# Reading a minibinder interface through its substitutions

The starting design is an 80-residue minibinder that rests two helices against its target, a polymerase beta nucleotidyltransferase domain-containing protein from the PVC group. All structures and binding effects here are computed, not measured in a laboratory.

Target: MLVSGMERGSLLKTMRSALEAVYGRRLRGVLLYGSEAHGESRTDSDIDVLVLLDRVADIGDEISRCLEALYPVALKVGRRISAKPVDAQQYESLNCPLYQQVHREGVAG

Starting design: MSEPTEKEKRFILSMAEPLMEAAIETKKKIKETEKELAEVKAKEGEGGSEEYRRLQKKLTVRRAALRIALKFYDEETKLL

Modelled complex:
Amino acid sequence: MLVSGMERGSLLKTMRSALEAVYGRRLRGVLLYGSEAHGESRTDSDIDVLVLLDRVADIGDEISRCLEALYPVALKVGRRISAKPVDAQQYESLNCPLYQQVHREGVAG
Amino acid sequence: MSEPTEKEKRFILSMAEPLMEAAIETKKKIKETEKELAEVKAKEGEGGSEEYRRLQKKLTVRRAALRIALKFYDEETKLL
Repeated sequence: MLVSGMERGSLLKTMRSALEAVYGRRLRGVLLYGSEAHGESRTDSDIDVLVLLDRVADIGDEISRCLEALYPVALKVGRRISAKPVDAQQYESLNCPLYQQVHREGVAG
Repeated sequence: MSEPTEKEKRFILSMAEPLMEAAIETKKKIKETEKELAEVKAKEGEGGSEEYRRLQKKLTVRRAALRIALKFYDEETKLL
């Protein structure tokens, strides 16, 4: 599956590398979800990514850090990247339908 | 249609409220950055300096962050 000429596996690896440079050990995972994970993406849709972190104290700061780290990737693929930082323990608790769906259907990087 | 439980509703709201707070704060930061950019442009004349470019990138990222915070707020609250 290609995303603007980049293989989905390569996209995940590239995003993971960019986020690891910023977060180090805090980064617990990078998961594609939504239309991109289902192979139903369109050129005008966001690339939806869940960014699992050890702890999320200020969601606004973490969104900005993710977007800053992923900015070069977004330019390269010509698509917007929608990065959602999530507390890894809260994700694993599966306390809401979105995390349950991502756990079933997401693609890990 | 599966309705969220009261526990799930509380969890959803606990995630959604900080997203709206982040959006409000990001709107303020966007206005601050726009002002800084205008001041740099006024002092330097034409754009193109490294400081001007740094502020333009900062503004682009902050606008994306606002869009994303509002998108996630909408996603979280659709289940309520």

On the binder's first helix, F11 lies against target Q90, N95, C96 and Y99, and L19 meets target I59. On the second, I68 and F72 cover a patch including target I63, L67 and S82 to K84. Salt bridges join binder R67 to target D46, binder K71 to target D46 and D48, and binder E76 to target K84.

Below, residues belong to the binder unless labelled as the target's. Each design is made from the best design so far and compared with it.

## L to W at position 19, F to I at 72, E to F at 75

Would these substitutions be worth keeping? No, predicted binding declines sharply.

L19 rests on target I59, F72 covers target I63, A83 and K84, and E75 grazes target Y33. The variant has no reliable pose. Reshaping these side chains may spoil the fit, but none can be blamed alone.

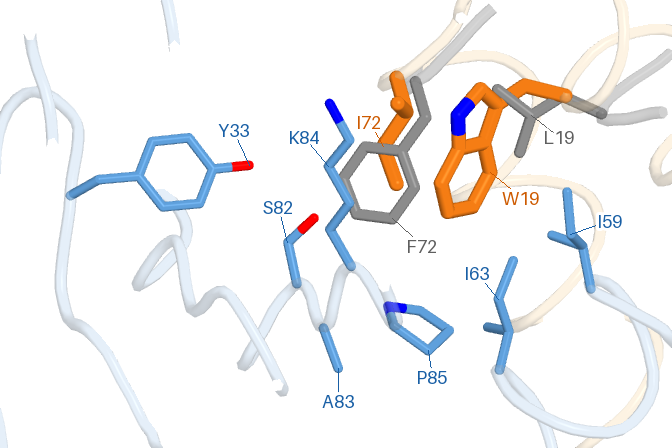
F to I at 72 and L to W at 19 near target I59, I63 and K84, with old side chains gray, new ones orange and target residues blue. Dashes in these pictures mark polar contacts in a single prediction; only those that persist from model to model count as bonds in the text.

## V to I at position 61, I to T at 68, E to M at 76

Which binds more tightly, this variant or the best design so far? The latter, by a wide predicted margin.

Beforehand, V61 meets target E68, I68 meets target L67 and S82, and E76 pairs with target K84. Afterwards the binder cannot be placed with confidence, leaving the cause unresolved.

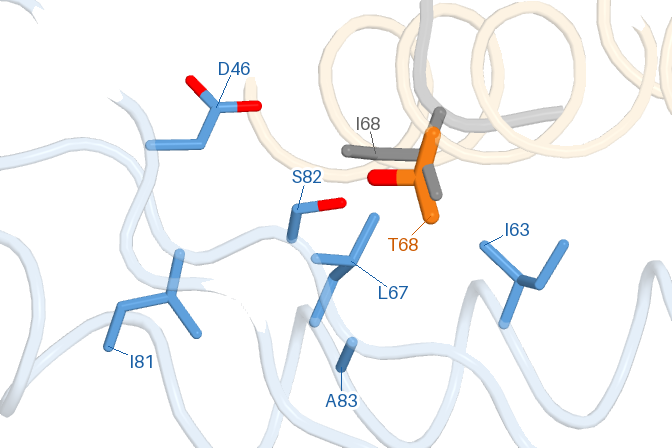
I to T at 68, overlaid on the earlier pose, near target I63, L67 and S82.

## F to R at position 72

Does arginine here compromise binding? Yes, severely, in the prediction.

No dependable pose remains. Replacing the ring puts a positive charge between greasy target I63 and positive target K84, and probably suits neither.

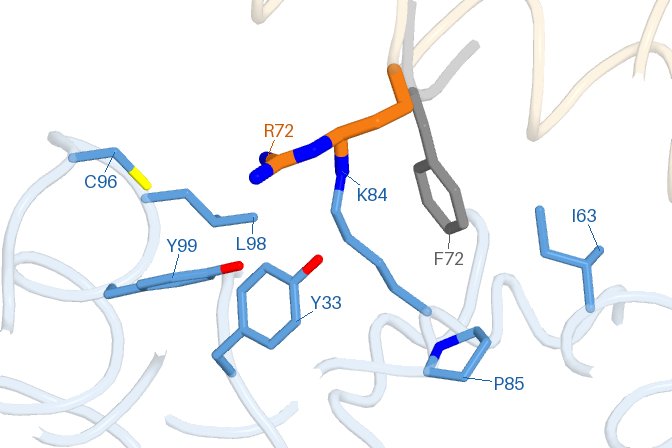
F to R at 72 near target I63, K84 and L98.

## R to K at position 63

What does lysine here do to affinity? It leaves predicted affinity about the same.

Neither side chain on the second helix holds a lasting target contact, and the charge is preserved. The substitution is not kept.

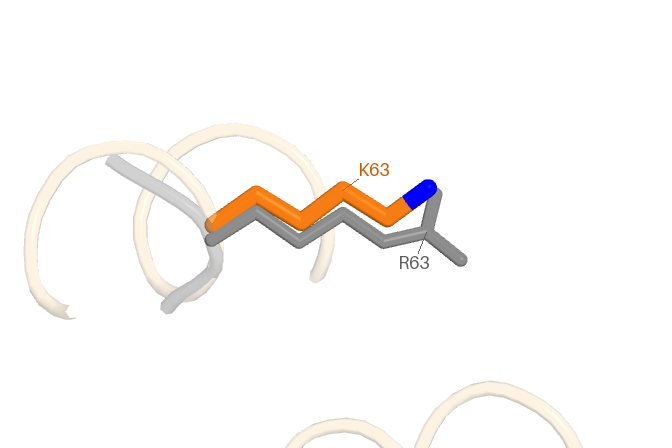
R to K at 63, with no target residue close enough to draw.

## R to F at position 67

Gain, loss or no change from phenylalanine? A predicted loss.

The ring still leans on target R80, but cannot form arginine's salt bridge to target D46. That bridge seems to outweigh any repulsion between the two arginines.

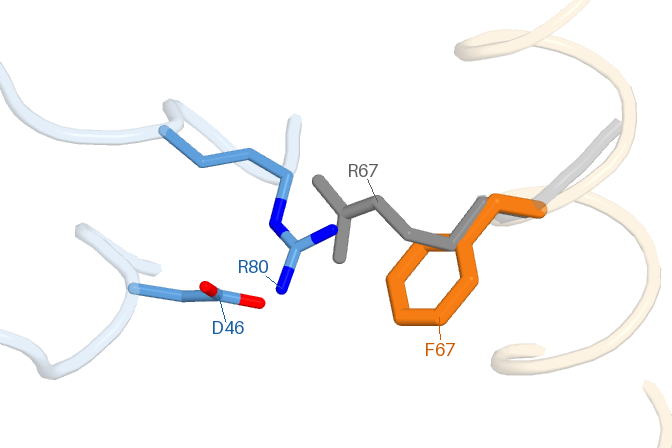
R to F at 67 beside target D46 and R80.

## F to T at position 11

How does threonine here affect recognition of the target? Predicted recognition improves, making this the best design so far.

F11 touches target Q90, N95, C96 and Y99, whereas T11 has no persistent partner. The contacts do not explain the gain; perhaps the ring is too bulky for this partly polar surface.

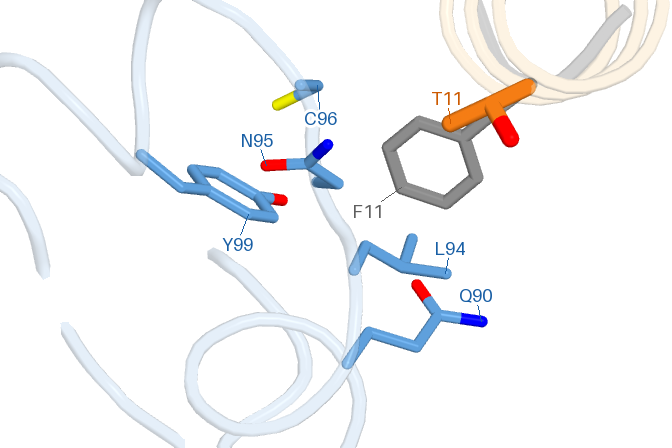
F to T at 11 near target Q90, L94, N95, C96 and Y99.

## L to M at position 19, A to T at 69, E to T at 76

Would this trio be worth adopting? No, computed binding falls steeply.

The substitutions alter the contact with target I59, enlarge an alanine that skims target I63, and remove the charge facing target K84. Without a trustworthy new pose, their effects cannot be separated.

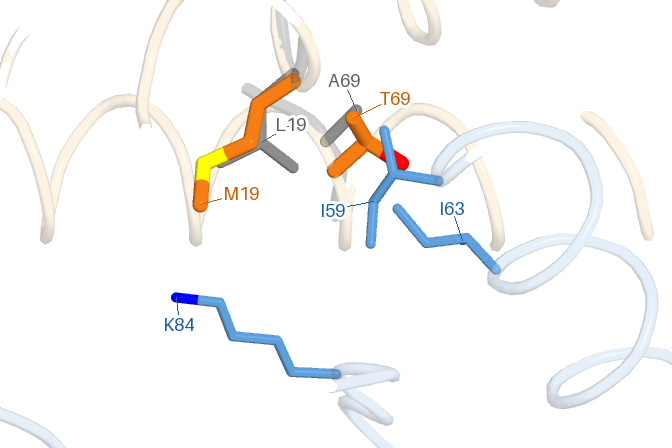
L to M at 19 and A to T at 69, overlaid on the earlier pose, near target I59, I63 and K84.

## R to H at position 67

Which binds more tightly, the histidine variant or the best design so far? The best design so far, as modelled.

H67 rests on target R80 and hydrogen-bonds to it, while I68 gains contact with target I63. Yet the bridge to target D46 disappears, as with phenylalanine, again suggesting that a long, positive side chain matters here.

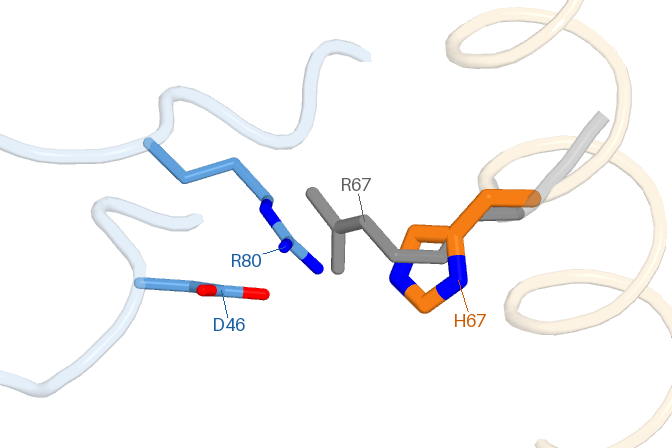
R to H at 67 beside target D46 and R80.

## F to Q at position 72

Does glutamine here compromise binding? No, predicted binding is essentially intact.

Q72 keeps the ring's contact with target K84 and hydrogen-bonds to the backbone of target A83. Meanwhile, K71 loses its hydrogen bond to target S82, and E75 nears the like-charged target D48. These changes may cancel. The site evidently tolerates a neutral amide better than arginine, but F72 stays.

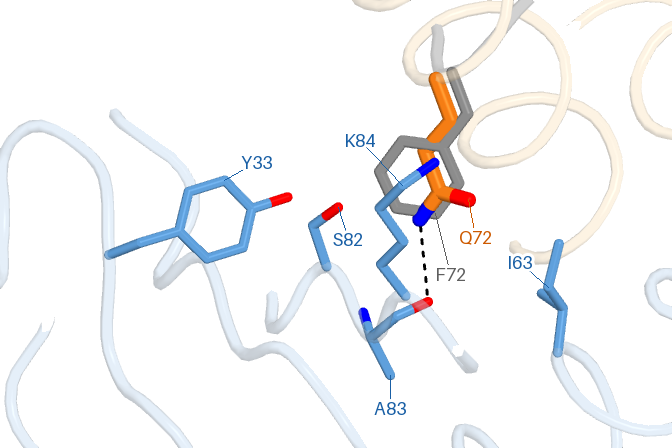
F to Q at 72 near target S82, A83 and K84.

## L to N at position 79

What does asparagine here do to affinity? Computed affinity hardly moves.

L79, in a loop, touches target P97, and the polar N79 lets go. That contact appears to contribute little. Leucine stays.

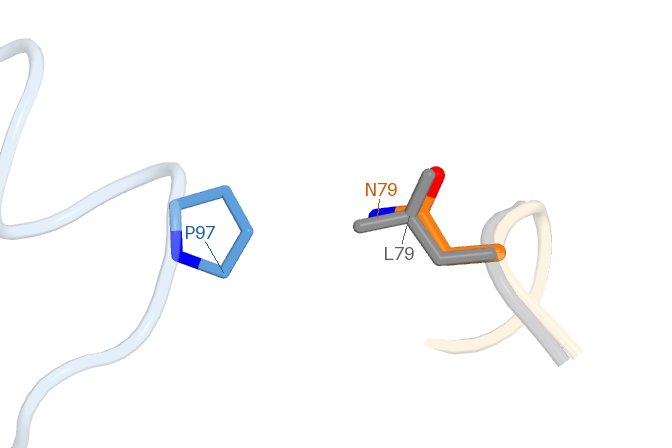
L to N at 79 beside target P97.

## E to Q at position 76

Gain, loss or no change from glutamine? A predicted gain, and this becomes the best design so far.

Q76 gives up the salt bridge to target K84 and only brushes target C96, L98 and Y99. Elsewhere, T11 and M15 gain contact with target L94, and A64 with target L67, while K71 releases target S82 and F72 releases target A83. A neutral amide may sit more comfortably beside these uncharged residues, letting the helices settle differently.

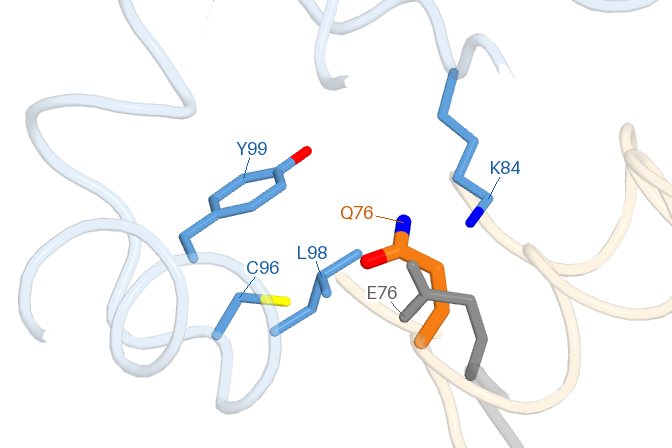
E to Q at 76 near target K84, C96, L98 and Y99.

## E to K at position 8, L to H at 19, A to N at 65

How do these substitutions affect recognition? Predicted recognition suffers badly.

They reverse a charge near target N95, put a polar ring where leucine meets target I59, and enlarge an alanine beside target I63, S64 and L67. No credible pose emerges. This is another steep loss involving position 19, although that position never changes alone.

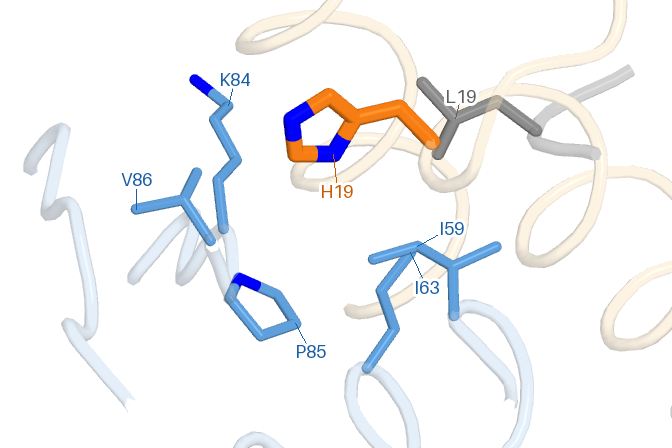
L to H at 19, overlaid on the earlier pose, near target I59, I63 and P85.

## T to V at position 11, A to M at 69, F to Q at 72

Would this combination be worth keeping? No, predicted binding declines.

The pose shifts. V11 loses threonine's contact with target L94 and just reaches target N95, while M69 presses on target G60 and I63. F72 by now spans target I59, K84, P85, V86 and L98; Q72 keeps only target K84, adding a hydrogen bond to the target A83 backbone. V61 gains contact with target Y71, but M15, A64 and I68 each lose a contact. Glutamine may cost more now that the ring does more, though either accompanying substitution could be responsible.

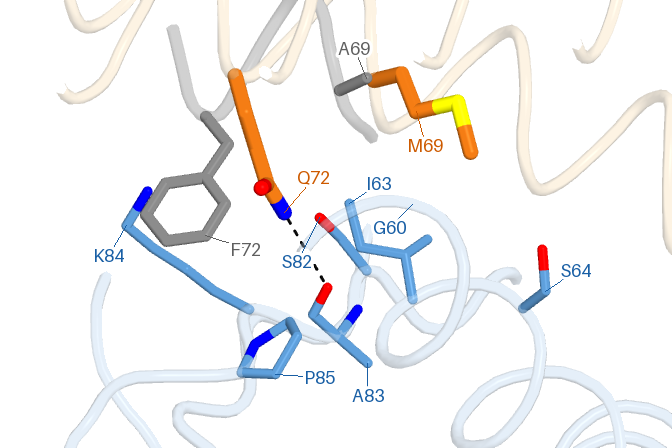
F to Q at 72 and A to M at 69 near target G60, I63, A83 and K84.

## M to N at position 1

Which binds more tightly, the asparagine variant or the best design so far? Neither; their predictions look equivalent.

This terminal loop residue has no regular target partner in either form. Methionine stays.

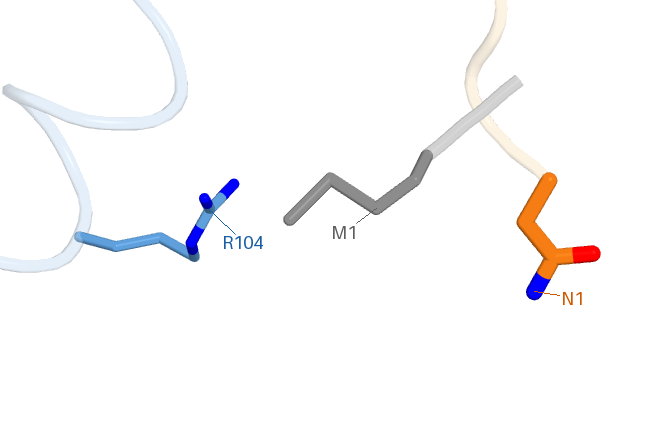
M to N at 1 near target R104.

## E to D at position 8, K to A at 35, I to T at 68

Do these substitutions compromise binding? No, they strengthen predicted binding, and all three are carried forward.

D8 rests on target L94, whereas E8 only grazes target N95. Position 35 stays clear of the target. The smaller T68 keeps target I63, S82 and K84 but releases target L67; A64 also leaves that leucine, and V61 gains target Y71. No substitution earns the credit alone, but threonine at 68, part of an earlier steep loss, is workable in this setting.

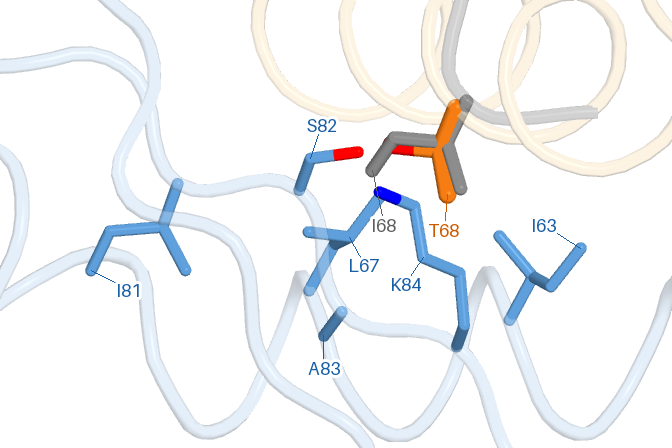
I to T at 68 near target I63, L67, S82 and K84.

## T to M at position 11, V to K at 61, T to F at 68

What do these substitutions do to affinity? They lower predicted affinity greatly.

M11 still touches target L94. K61 forms a salt bridge with target E68 but loses valine's contacts with target L67 and Y71. F68 meets target L67, I81 and S82, leaving target I63 and K84. K57 and T60 also lose target Y71. Despite several new contacts, the larger side chains may together lever the second helix off that tyrosine.

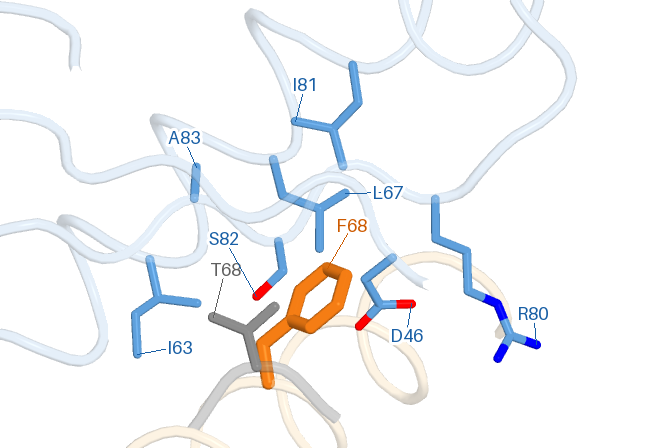
T to F at 68 near target I63, L67, I81 and S82.

## What this target wants from a binder

The best design overall is predicted to bind far better than the start, with a confidently modelled interface. It carries E to D at 8, F to T at 11, K to A at 35, I to T at 68 and E to Q at 76.

Final design: MSEPTEKDKRTILSMAEPLMEAAIETKKKIKETEAELAEVKAKEGEGGSEEYRRLQKKLTVRRAALRTALKFYDEQTKLL

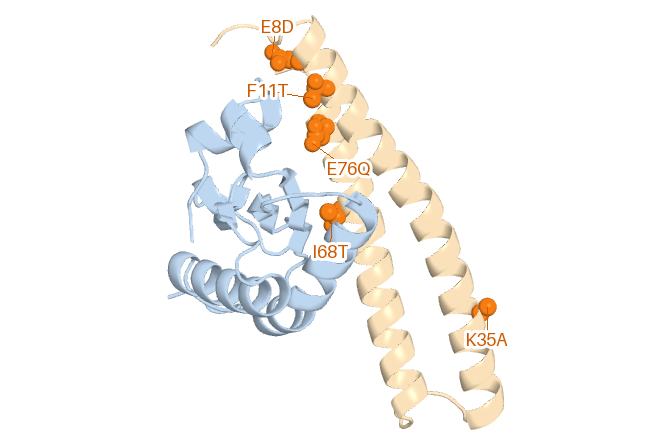
The whole final complex, with the target pale blue, the binder pale orange and substituted side chains as orange spheres.

The predictions favor positive side chains facing the target's aspartates. R67 pairs with target D46 and outperforms both replacements. K71 bridges target D46 and D48, though it is never varied.

They also favor threonine over phenylalanine at 11, which joins D8 and M15 around target L94, and neutral glutamine over glutamate at 76. F72 covers a largely hydrophobic patch, where glutamine is tolerated in one setting.

L19 on target I59, V61 on target L67 and Y71, and compact T68 are sensible to retain, though that evidence comes only from combined substitutions. E75 pairs with target K84 and hydrogen-bonds to target Y33. Positions 1, 63 and 79 look permissive.

The clearest things to avoid are arginine at 72 and removing the positive charge at 67. Enlarging 61, 65, 68 or 69 also deserves caution, since every combination that does so is predicted to bind less well.